Biochemist: The target is a DUF6171 family protein from Eubacteriales: MKYICKRCMVFQEDEAELLPKIQSYIDTLDNSIKVHETIYQERLQHCENCSDLINGICKHCGCFVLVRAIKRKLHCPHPKLPKW

The starting antibody Fv, with heavy (HC) and light (LC) chains each numbered sequentially, is: VH: DVQLQESGPSLVKPSQTLSLTCSVTGDLIFLQSWSWIRKFPGNRLEYMGFVDPLGDPSYNPSLKSRISITRDTSKNQYYLDLNSVTTEDTATYYCANHQGQYWGQGTLVTVSA VL: DIVLTQSPATLSVTPGNSVSLSCRASQSVDVFLHWYQQKSHESPRLLIKYTSRLMSGIPSRFSGSGSGTDFTLSINSVETEDFGMYFCQQSYTDHRTFGGGTKLEIK

In silico complex, binder last:
């Protein structure tokens, strides 16, 4: 999958395979629980511009945004001004 | 359904290390942050710390010198080690996801000679 | 540490009446204040997240309000299954803290 949000990517020298593990998990999800690709990239673009995103993890949910943003029933975890 | 189960000894002697395991089913632990909380006699809750999706821990400052929270993503487990315990560490220990949605049933650990 | 002070320590109520539980923070926690219920021999149950967001599966008789340092959990028409301990918890800092709890008991 091609991601337009570079800050959503996880970079660790000793965890070189972390992004493939995340993608493999996403690929196992039922399509019925995933948002459409265009919505996914739009959600991730909001995270690209968010100061609460650190190393691909949103401080508000403590999870990878690559995983959270694909799930249809979830929304941006910001408590006051959710971006998506 | 996500389920958490604490395991470990129910009795630990003073000065020893208390070691607990949280086994997680229904989700992969590398996907989010996971916490340890304890409840003392008298119904006081204390947040002990968490481990994030990168394996990096964050600890209660009062415990920082003797606590370790780690994980093994291949076993889908995360762990609590508390060194140099005293009788004041007697509590029911809970594992939970960081958002507080899922909790284990809790395990009572008694520290006594 | 952010200290959360809950009052009253014990609240006796007849089922059907409404109650309010107070949580006061030693400094502002913005909206990062959450409420848990814990019944005897059970694990804590998250009722309300971020001051006023009712968790899925929690009865609508529960509600939360406040901001900054003063927060309230309200229970409209208390039912017998509502008796137990109630804790507030802040997540404004990474070092999360709990209040001392309020025991809700039958009058």
């Amino acid at each position: 999958m091609k991601y337009i949000c570079k800050r959503c990517m996880v970079f660790q020298e000793d965890e070189a395979e972390l992004l493939p593990k995340i993608q493999s998990y996403i690929d196992t999800l039922d399509n019925s629980i995933k948002v459409h690709e265009t919505i996914y990239q739009e959600r991730l673009q909001h995270c690209e511009n968010c100061s609460d995103l650190i190393n691909g993890i949103c401080k508000h949910c403590g999870c990878f945004v690559l995983v959270r943003a694909i799930k249809r029933k979830l929304h941006c975890p910001h408590p006051k001004l959710p971006k998506w | 359904d996500v389920q958490l189960q604490e395991s470990g000894p129910s009795l630990v002697k003073p000065s020893q290390t208390l070691s607990l395991t949280c086994s997680v089913t229904g989700d992969l632990i590398f996907l989010q942050s996971w916490s340890w909380i304890r409840k003392f006699p008298g119904n006081r809750l204390e947040y002990m710390g968490f481990v994030d999706p990168l394996g990096d821990p964050s600890y209660n400052p009062s415990l920082k010198s003797r606590i370790s929270i780690t994980r093994d993503t291949s076993k889908n487990q995360y762990y609590l080690d508390l060194n140099s315990v005293t009788t004041e560490d007697t509590a029911t220990y809970y594992c939970a996801n960081h958002q507080g949605q899922y909790w284990g049933q809790g395990t009572l650990v008694t520290v006594s000679a | 540490d952010i200290v959360l002070t809950q009052s009253p320590a014990t609240l006796s109520v007849t089922p059907g009446n409404s109650v309010s539980l107070s949580c006061r923070a030693s400094q502002s926690v913005d909206v990062f204040l959450h409420w848990y219920q814990q019944k005897s021999h059970e694990s804590p149950r998250l009722l309300i997240k971020y001051t006023s967001r009712l968790m899925s599966g929690i009865p609508s008789r529960f509600s939360g309000s406040g901001s900054g340092t003063d927060f309230t959990l309200s229970i409209n028409s208390v039912e017998t299954e509502d008796f137990g301990m109630y804790f507030c918890q802040q997540s404004y800092t990474d070092h999360r803290t709990f209040g001392g709890g309020t025991k809700l008991e039958i009058k």

All structures and binding changes here are computed predictions, not measurements.

Suppose HC Phe30→Leu + LC Arg53→Met were present. Would the antibody bind more poorly?

Structural biologist: HC Phe30 rests against target Lys21, and LC Arg53 hydrogen-bonds to the backbone of target Pro79. Yes, predicted binding is far poorer, so the starting design remains our baseline. No reliable pose emerges. Leucine offers less surface and methionine cannot donate that hydrogen bond, so either could be responsible.

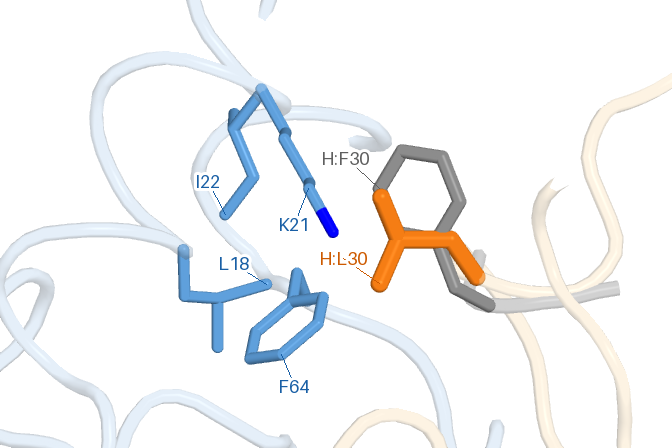
HC Phe30→Leu, with the old side chain gray, the new one orange, and target Leu18, Lys21, Ile22 and Phe64 blue. Here and below, any dashes link polar atoms that lie close in one sampled model; a bond that most other predictions lack is treated as absent in the text.

Biochemist: Does LC Asp30→Tyr + LC Val31→Leu tighten or loosen the complex?

Structural biologist: The aspartate forms a salt bridge with target Lys80, while the valine touches target Pro79 and Lys80. The modelled complex loosens greatly. Its geometry is uncertain, but losing the charge pair is a plausible cost.

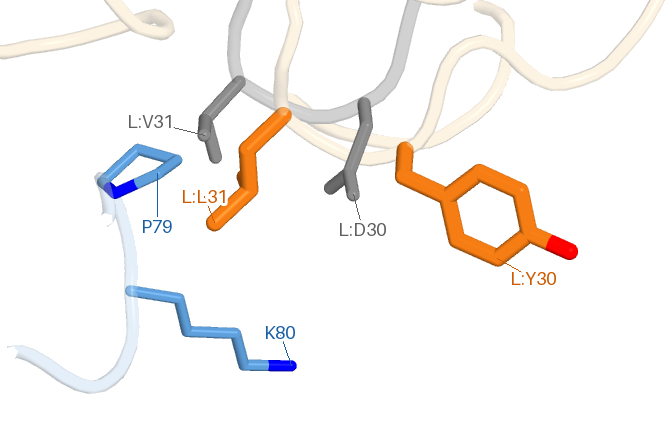
LC Asp30→Tyr + LC Val31→Leu beside target Pro79 and Lys80.

Biochemist: How would you characterise the impact of HC Leu28→Ile + HC Ser33→Gly on the bound state?

Structural biologist: The leucine lies against target Tyr25, and the serine hydrogen-bonds to the backbone of target Gly62 through both backbone and side chain. The predicted bound state is strongly destabilised, with no dependable pose. Glycine lacks the hydroxyl and adds flexibility, which may matter, as may isoleucine's different branching.

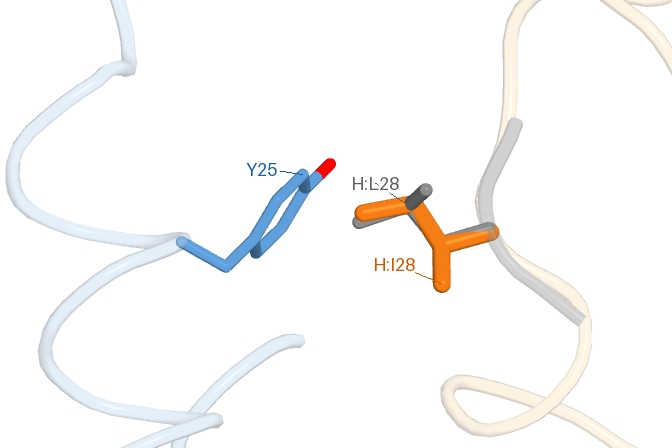
HC Leu28→Ile beside target Tyr25.

Biochemist: Suppose we had HC Gln99→Tyr + LC Phe32→Tyr. Would binding suffer?

Structural biologist: The glutamine touches target Cys61, and the phenylalanine meets target His60 and Pro79. No, predicted binding is about as good as before, and the baseline stays. Both tyrosines keep those contacts, and HC Phe30 gains one with target Leu18. The pair seems to fit without adding much.

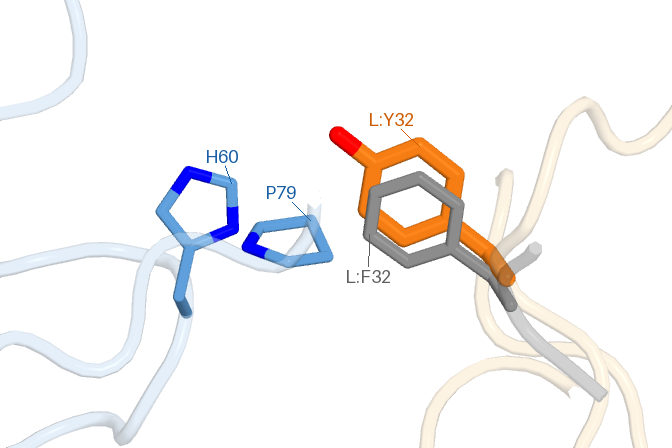
LC Phe32→Tyr with target His60 and Pro79.

Biochemist: Is the complex tighter or looser with HC Ser33→Ala + HC Pro53→Ile + HC Leu54→Phe + LC Asp30→His?

Structural biologist: On the target, the serine bonds to Gly62, the proline covers Ile57, Gly62 and Phe64, the leucine meets Gln12, Asn55, Ile57 and Phe64, and the aspartate pairs with Lys80. The computed complex is much looser and cannot be placed reliably. Removing a hydroxyl and a charge while reshaping CDR-H2 leaves several possible causes.

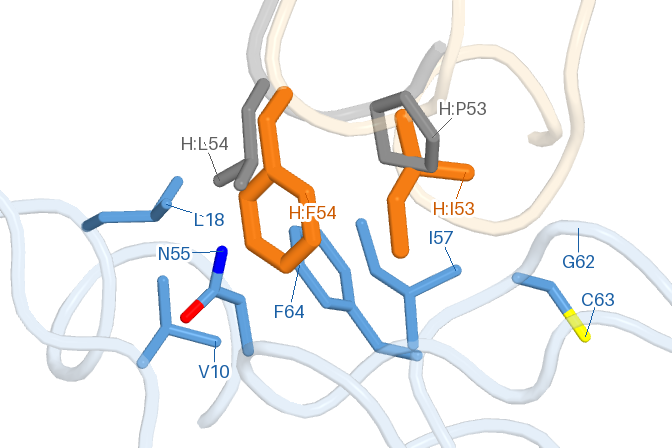
HC Pro53→Ile + HC Leu54→Phe overlaid on the baseline pose, near target Asn55, Ile57, Gly62 and Phe64.

Biochemist: What does HC Asp27→Met + LC Asp30→Ala do to the bound state?

Structural biologist: HC Asp27 only grazes target Tyr25, whereas LC Asp30 has its salt bridge to target Lys80. The bound state is heavily destabilised in the model. Alanine cannot keep that bridge, but without a trustworthy structure, the methionine remains a suspect too.

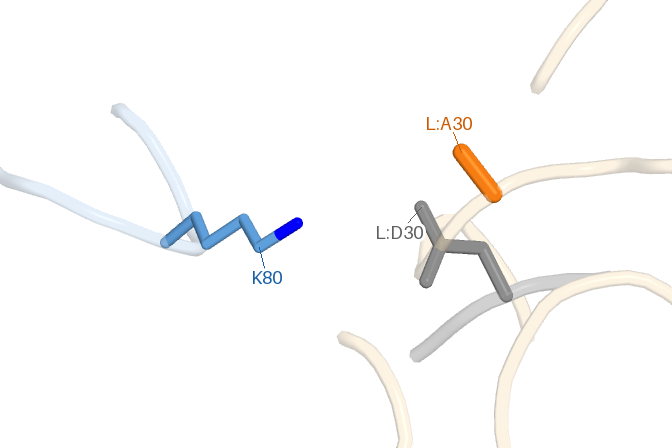
LC Asp30→Ala beside target Lys80.

Biochemist: Suppose a variant carried HC Phe30→Leu + HC Leu31→Ser + HC Ser33→Lys + LC Phe32→Ala. Would it be a poorer binder?

Structural biologist: In that order, the old residues contact target Lys21; Tyr25 and Val67; Gly62; and His60 and Pro79. Yes, it is predicted to be far poorer. Its placement is unresolved, but I suspect it sheds too much nonpolar surface, and lysine may crowd the serine's site.

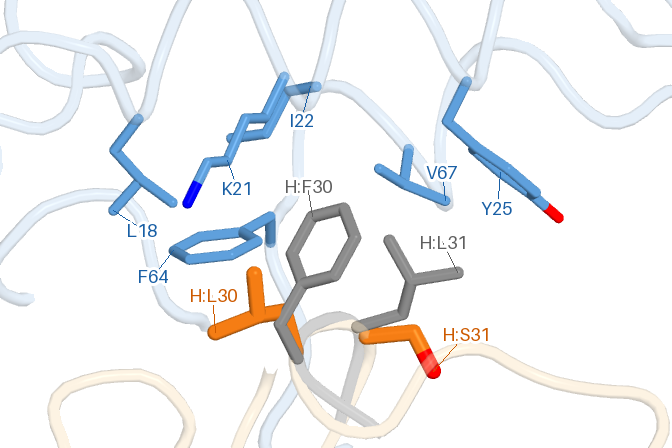
HC Phe30→Leu + HC Leu31→Ser overlaid on the baseline pose, near target Lys21, Ile22, Tyr25 and Val67.

Biochemist: Does HC Asp56→Lys + HC Gln99→Arg tighten or loosen the complex?

Structural biologist: The aspartate has no lasting target contact, and the glutamine leans on target Cys61. The modelled complex loosens, though less drastically than with the previous variant. No clear pose results. Added positive charge might be unwelcome near target Lys59 and Arg68.

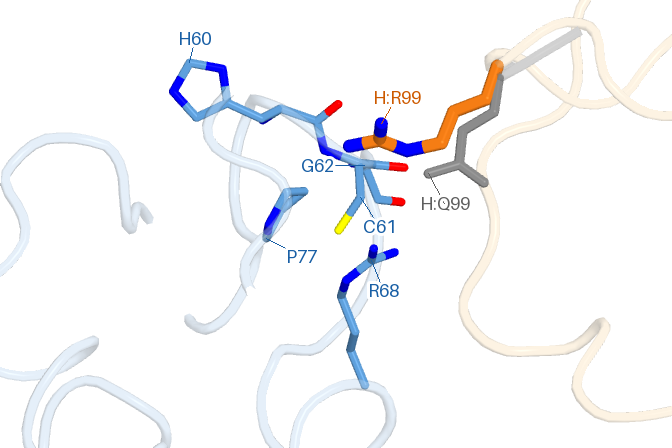
HC Gln99→Arg overlaid on the baseline pose, near target His60, Cys61 and Arg68.

Biochemist: How does the bound state respond to HC Leu31→Ile + HC Ser33→Asn + HC Leu54→Lys + LC Asp30→Glu?

Structural biologist: HC Leu31 touches target Tyr25 and Val67, and HC Leu54 the patch around target Ile57 and Phe64. The serine and aspartate hold target Gly62 and Lys80, respectively. The predicted bound state is greatly destabilised, its arrangement uncertain. Lysine may suit that largely nonpolar patch poorly, though even the conservative changes alter shape or reach.

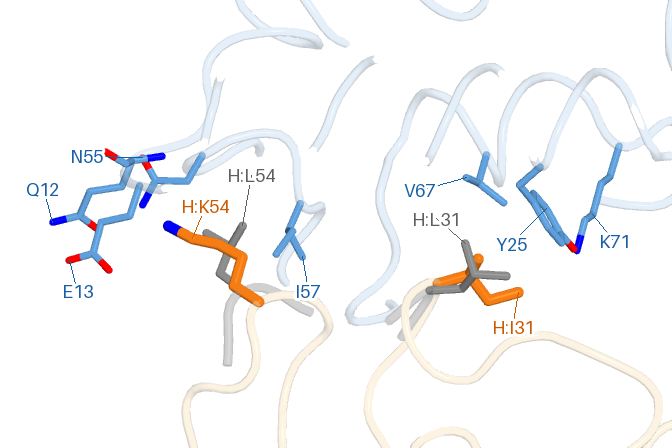
HC Leu31→Ile + HC Leu54→Lys with target Gln12, Tyr25, Asn55, Ile57 and Val67.

Biochemist: Suppose HC Phe30→Asp + LC Asp30→Asn + LC Phe32→Leu + LC Tyr50→Leu were present. Would binding weaken?

Structural biologist: HC Phe30 meets target Lys21, and LC Asp30 target Lys80. Both LC rings lie against target Pro79, with the phenylalanine also touching target His60 and the tyrosine bonding to its backbone. Yes, predicted binding weakens sharply, leaving no convincing pose. Stripping aromatic rings and a salt bridge together probably undermines both chains' contacts.

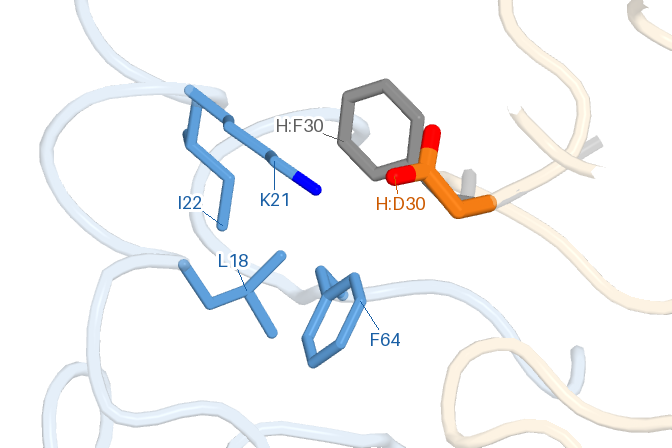
HC Phe30→Asp with target Leu18, Lys21, Ile22 and Phe64.

Biochemist: Does HC His98→Tyr + LC Phe32→Tyr tighten or loosen the complex?

Structural biologist: The histidine makes no consistent target contact, and the phenylalanine sits against target His60 and Pro79. The modelled complex tightens greatly, and this becomes the baseline. HC Tyr98 hydrogen-bonds to the backbone of target Lys59 and lies against target Cys61 and Gly62. HC Ser33 now also nestles against that glycine, while LC Tyr32 keeps the old ring's contacts. The longer side chain at HC 98 plausibly fills unused space, although neither change is tested alone.

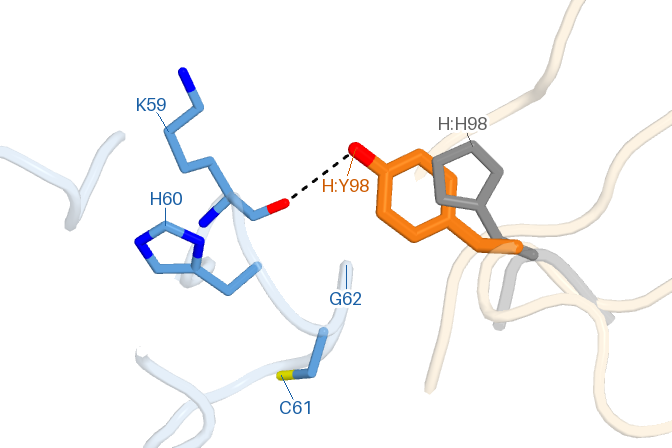
HC His98→Tyr with target Lys59, His60, Cys61 and Gly62.

Biochemist: How would you characterise the impact of HC Pro53→Ile + LC Asp30→Glu + LC Tyr50→Pro + LC Arg53→Gly?

Structural biologist: On the target, the proline covers Ile57, Gly62 and Phe64, the aspartate pairs with Lys80, and the tyrosine engages His60 and Pro79. The arginine now only brushes target His78 and Pro79. The computed bound state is severely destabilised, with no settled pose. Proline and glycine could distort CDR-L2, but the other changes may contribute.

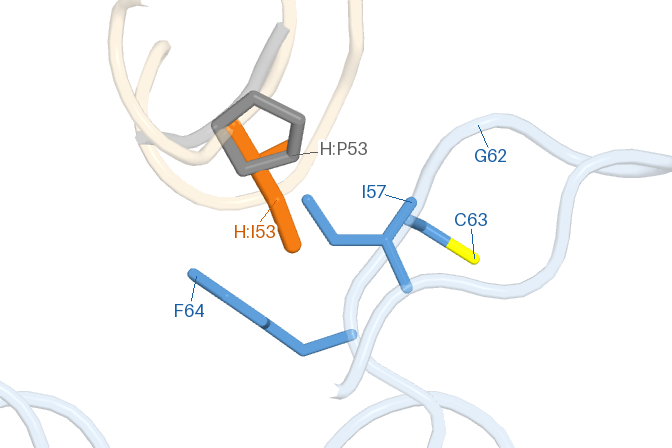
HC Pro53→Ile overlaid on the baseline pose, near target Ile57, Gly62, Cys63 and Phe64.

Biochemist: Suppose we had HC Ser33→Ala + HC Leu54→Gly + LC Tyr32→Arg + LC Tyr50→Val. Would that make a poorer binder?

Structural biologist: The serine bonds to target Gly62, the leucine touches target Phe11, Asn55, Ile57 and Phe64, and both tyrosines engage target His60 and Pro79. Yes, a far poorer one is predicted. New contacts cannot be assigned, but lost hydroxyls and packing surface are likely costs.

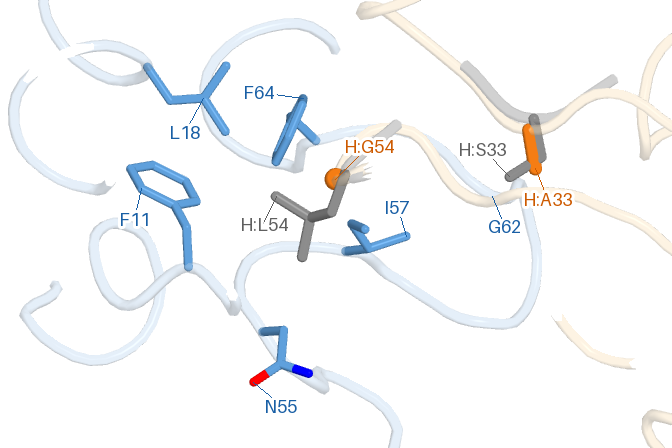
HC Ser33→Ala + HC Leu54→Gly with target Phe11, Asn55, Ile57, Gly62 and Phe64.

Biochemist: Is the complex tighter or looser with HC Leu31→Tyr alone?

Structural biologist: The leucine rests on target Tyr25 and Val67. The modelled complex is much tighter, giving a new baseline. Tyrosine keeps those contacts, adds packing and a backbone-to-backbone hydrogen bond with target Phe64, and hydrogen-bonds to target Lys71. Nearby, HC Asp27 gains a hydrogen bond to target Tyr25 and a salt bridge to target Lys71, and HC Phe30 reaches that same target tyrosine. The larger ring appears to seat CDR-H1 better as a whole.

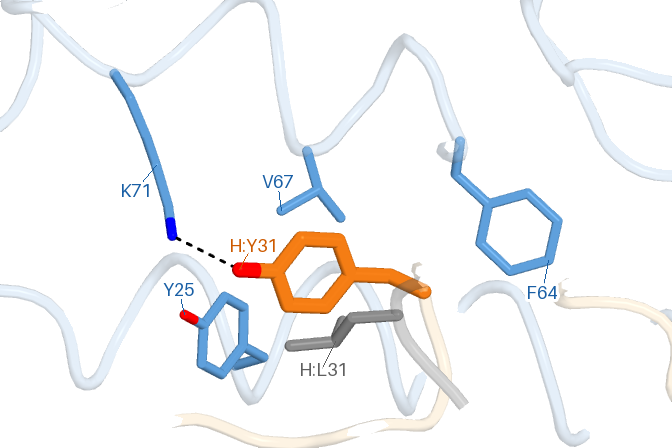
HC Leu31→Tyr with target Tyr25, Phe64, Val67 and Lys71.

Biochemist: What happens to the bound state with HC Tyr31→Trp + HC Leu54→Tyr + HC Asp56→Asn + HC Gly100→Arg?

Structural biologist: HC Tyr31 has the contacts just described, and the leucine touches target Ile57 and Phe64. Neither the aspartate nor the glycine has a regular target partner. The predicted bound state is stabilised, and all these changes enter the baseline.

HC Trp31 keeps the backbone bond and spreads across target Tyr25, Cys63, Phe64, Val67, Arg68 and Lys71, though without hydrogen-bonding to that lysine. HC Tyr54 meets target Phe11, Gln12, Glu15, Asn55, Ile57 and Phe64, bonding to the asparagine's backbone. HC Asn56 hydrogen-bonds to target Gln12, while HC Arg100 finds no steady partner. Elsewhere, LC Arg53 gains a bond to the backbone of target His78, HC Pro53 loses contact with target Cys63, and HC Thr73 loses a hydrogen bond to target Lys21. Broader aromatic coverage may outweigh those losses, but no single change can take the credit.

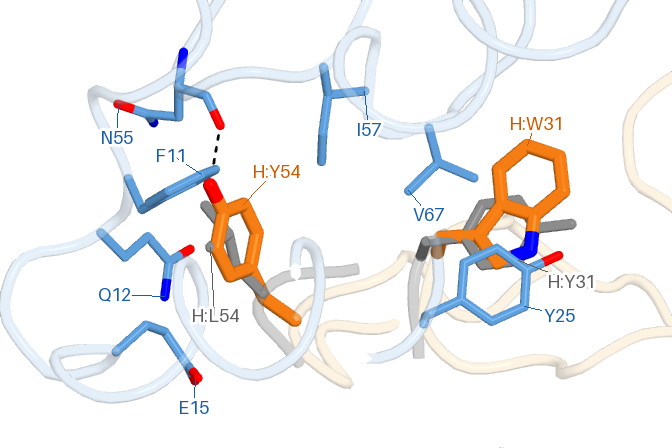
HC Tyr31→Trp + HC Leu54→Tyr with target Phe11, Gln12, Glu15, Tyr25, Asn55, Ile57 and Val67.

Biochemist: Suppose HC Leu28→Val + HC Ser33→Trp were added. Would binding be poorer?

Structural biologist: The leucine still touches target Tyr25, and the serine sits hydrogen-bonded against target Gly62. Yes, predicted binding is far poorer, without a credible pose. Tryptophan is probably too bulky so near the target backbone, and valine may fall short of the tyrosine.

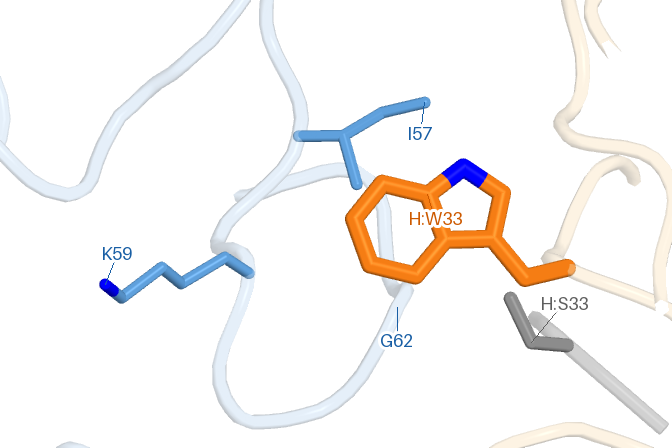
HC Ser33→Trp with target Ile57, Lys59 and Gly62.

Biochemist: Does HC Pro53→Ile by itself tighten or loosen the complex?

Structural biologist: The proline fits against target Ile57, Gly62 and Phe64. The modelled complex loosens greatly. Isoleucine loses the glycine contact while keeping the others. Being hydrophobic seems insufficient here: proline's compact ring may provide both a close fit and the loop's shape.

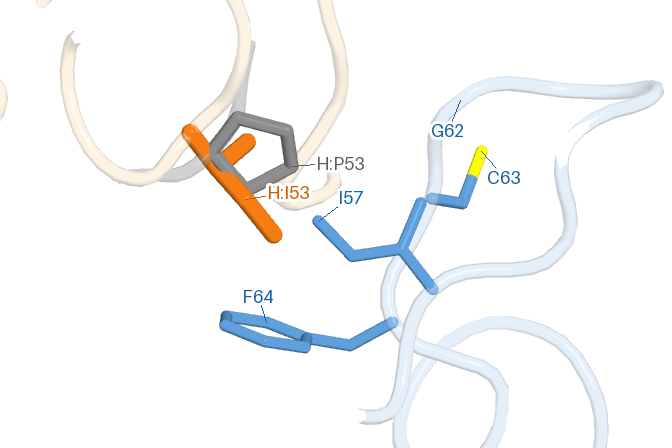
HC Pro53→Ile with target Ile57, Gly62, Cys63 and Phe64.

Biochemist: How does HC Phe30→Leu alone affect the bound state?

Structural biologist: The ring now lies along target Lys21, Ile22 and Tyr25. The predicted bound state is destabilised, so the baseline stands. Leucine merely skims target Lys21 and Phe64, suggesting that it lacks the breadth to cover this helix face.

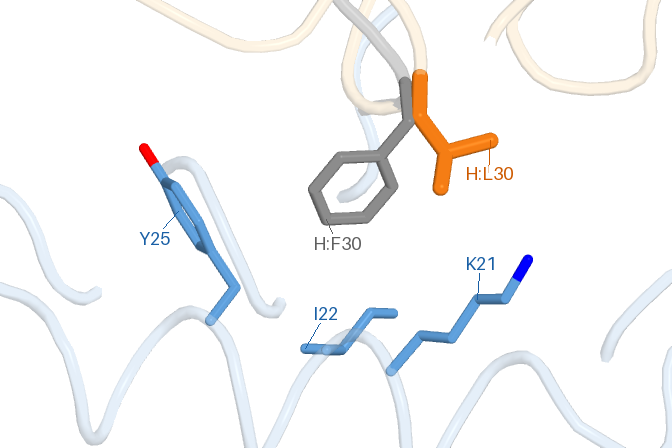
HC Phe30→Leu with target Lys21, Ile22 and Tyr25.

Biochemist: Which design comes out best overall?

Structural biologist: The one carrying HC Leu31→Trp + HC Leu54→Tyr + HC Asp56→Asn + HC His98→Tyr + HC Gly100→Arg + LC Phe32→Tyr. It has a confidently modelled interface and is predicted to bind far better than the start.

Its sequences are: VH: DVQLQESGPSLVKPSQTLSLTCSVTGDLIFWQSWSWIRKFPGNRLEYMGFVDPYGNPSYNPSLKSRISITRDTSKNQYYLDLNSVTTEDTATYYCANYQRQYWGQGTLVTVSA VL: DIVLTQSPATLSVTPGNSVSLSCRASQSVDVYLHWYQQKSHESPRLLIKYTSRLMSGIPSRFSGSGSGTDFTLSINSVETEDFGMYFCQQSYTDHRTFGGGTKLEIK

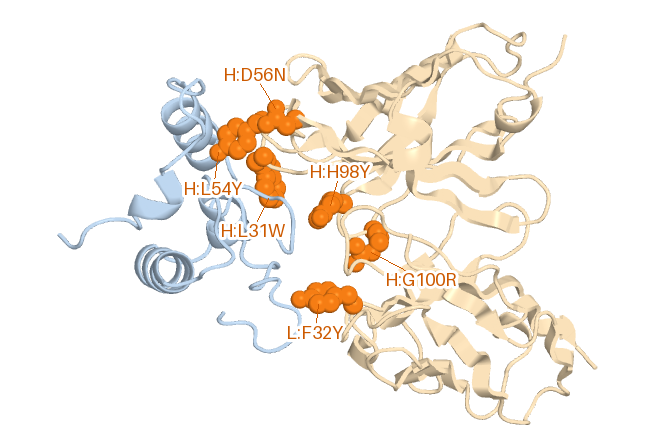
The whole final complex, with the target pale blue, the binder pale orange, and side chains that differ from the start as orange spheres.

Biochemist: So what does this target want from a binder?

Structural biologist: The predictions favour broad aromatic side chains around a compact centre. The clearest case is HC 31, where tyrosine or tryptophan spans target Tyr25, Phe64 and Val67, supported by HC Phe30 and HC Leu28 on the helix and HC Asp27 pairing with target Lys71. HC Tyr54 near target Ile57, HC Asn56 at target Gln12 and HC Tyr98 over target Cys61 are also favoured, though only as parts of combinations. At the centre, small HC Ser33 and rigid HC Pro53 fit against target Gly62.

On the light chain, the favoured pattern is aromatic rings at LC 32 and LC 50 against target Pro79, LC Asp30 opposite target Lys80, and LC Arg53 bonding to that loop's backbone.

The predictions argue directly against isoleucine at HC 53 and leucine at HC 30. Every variant replacing HC Ser33, LC Asp30 or LC Tyr50 also fares much worse, so those are best kept, although their individual contributions remain untested.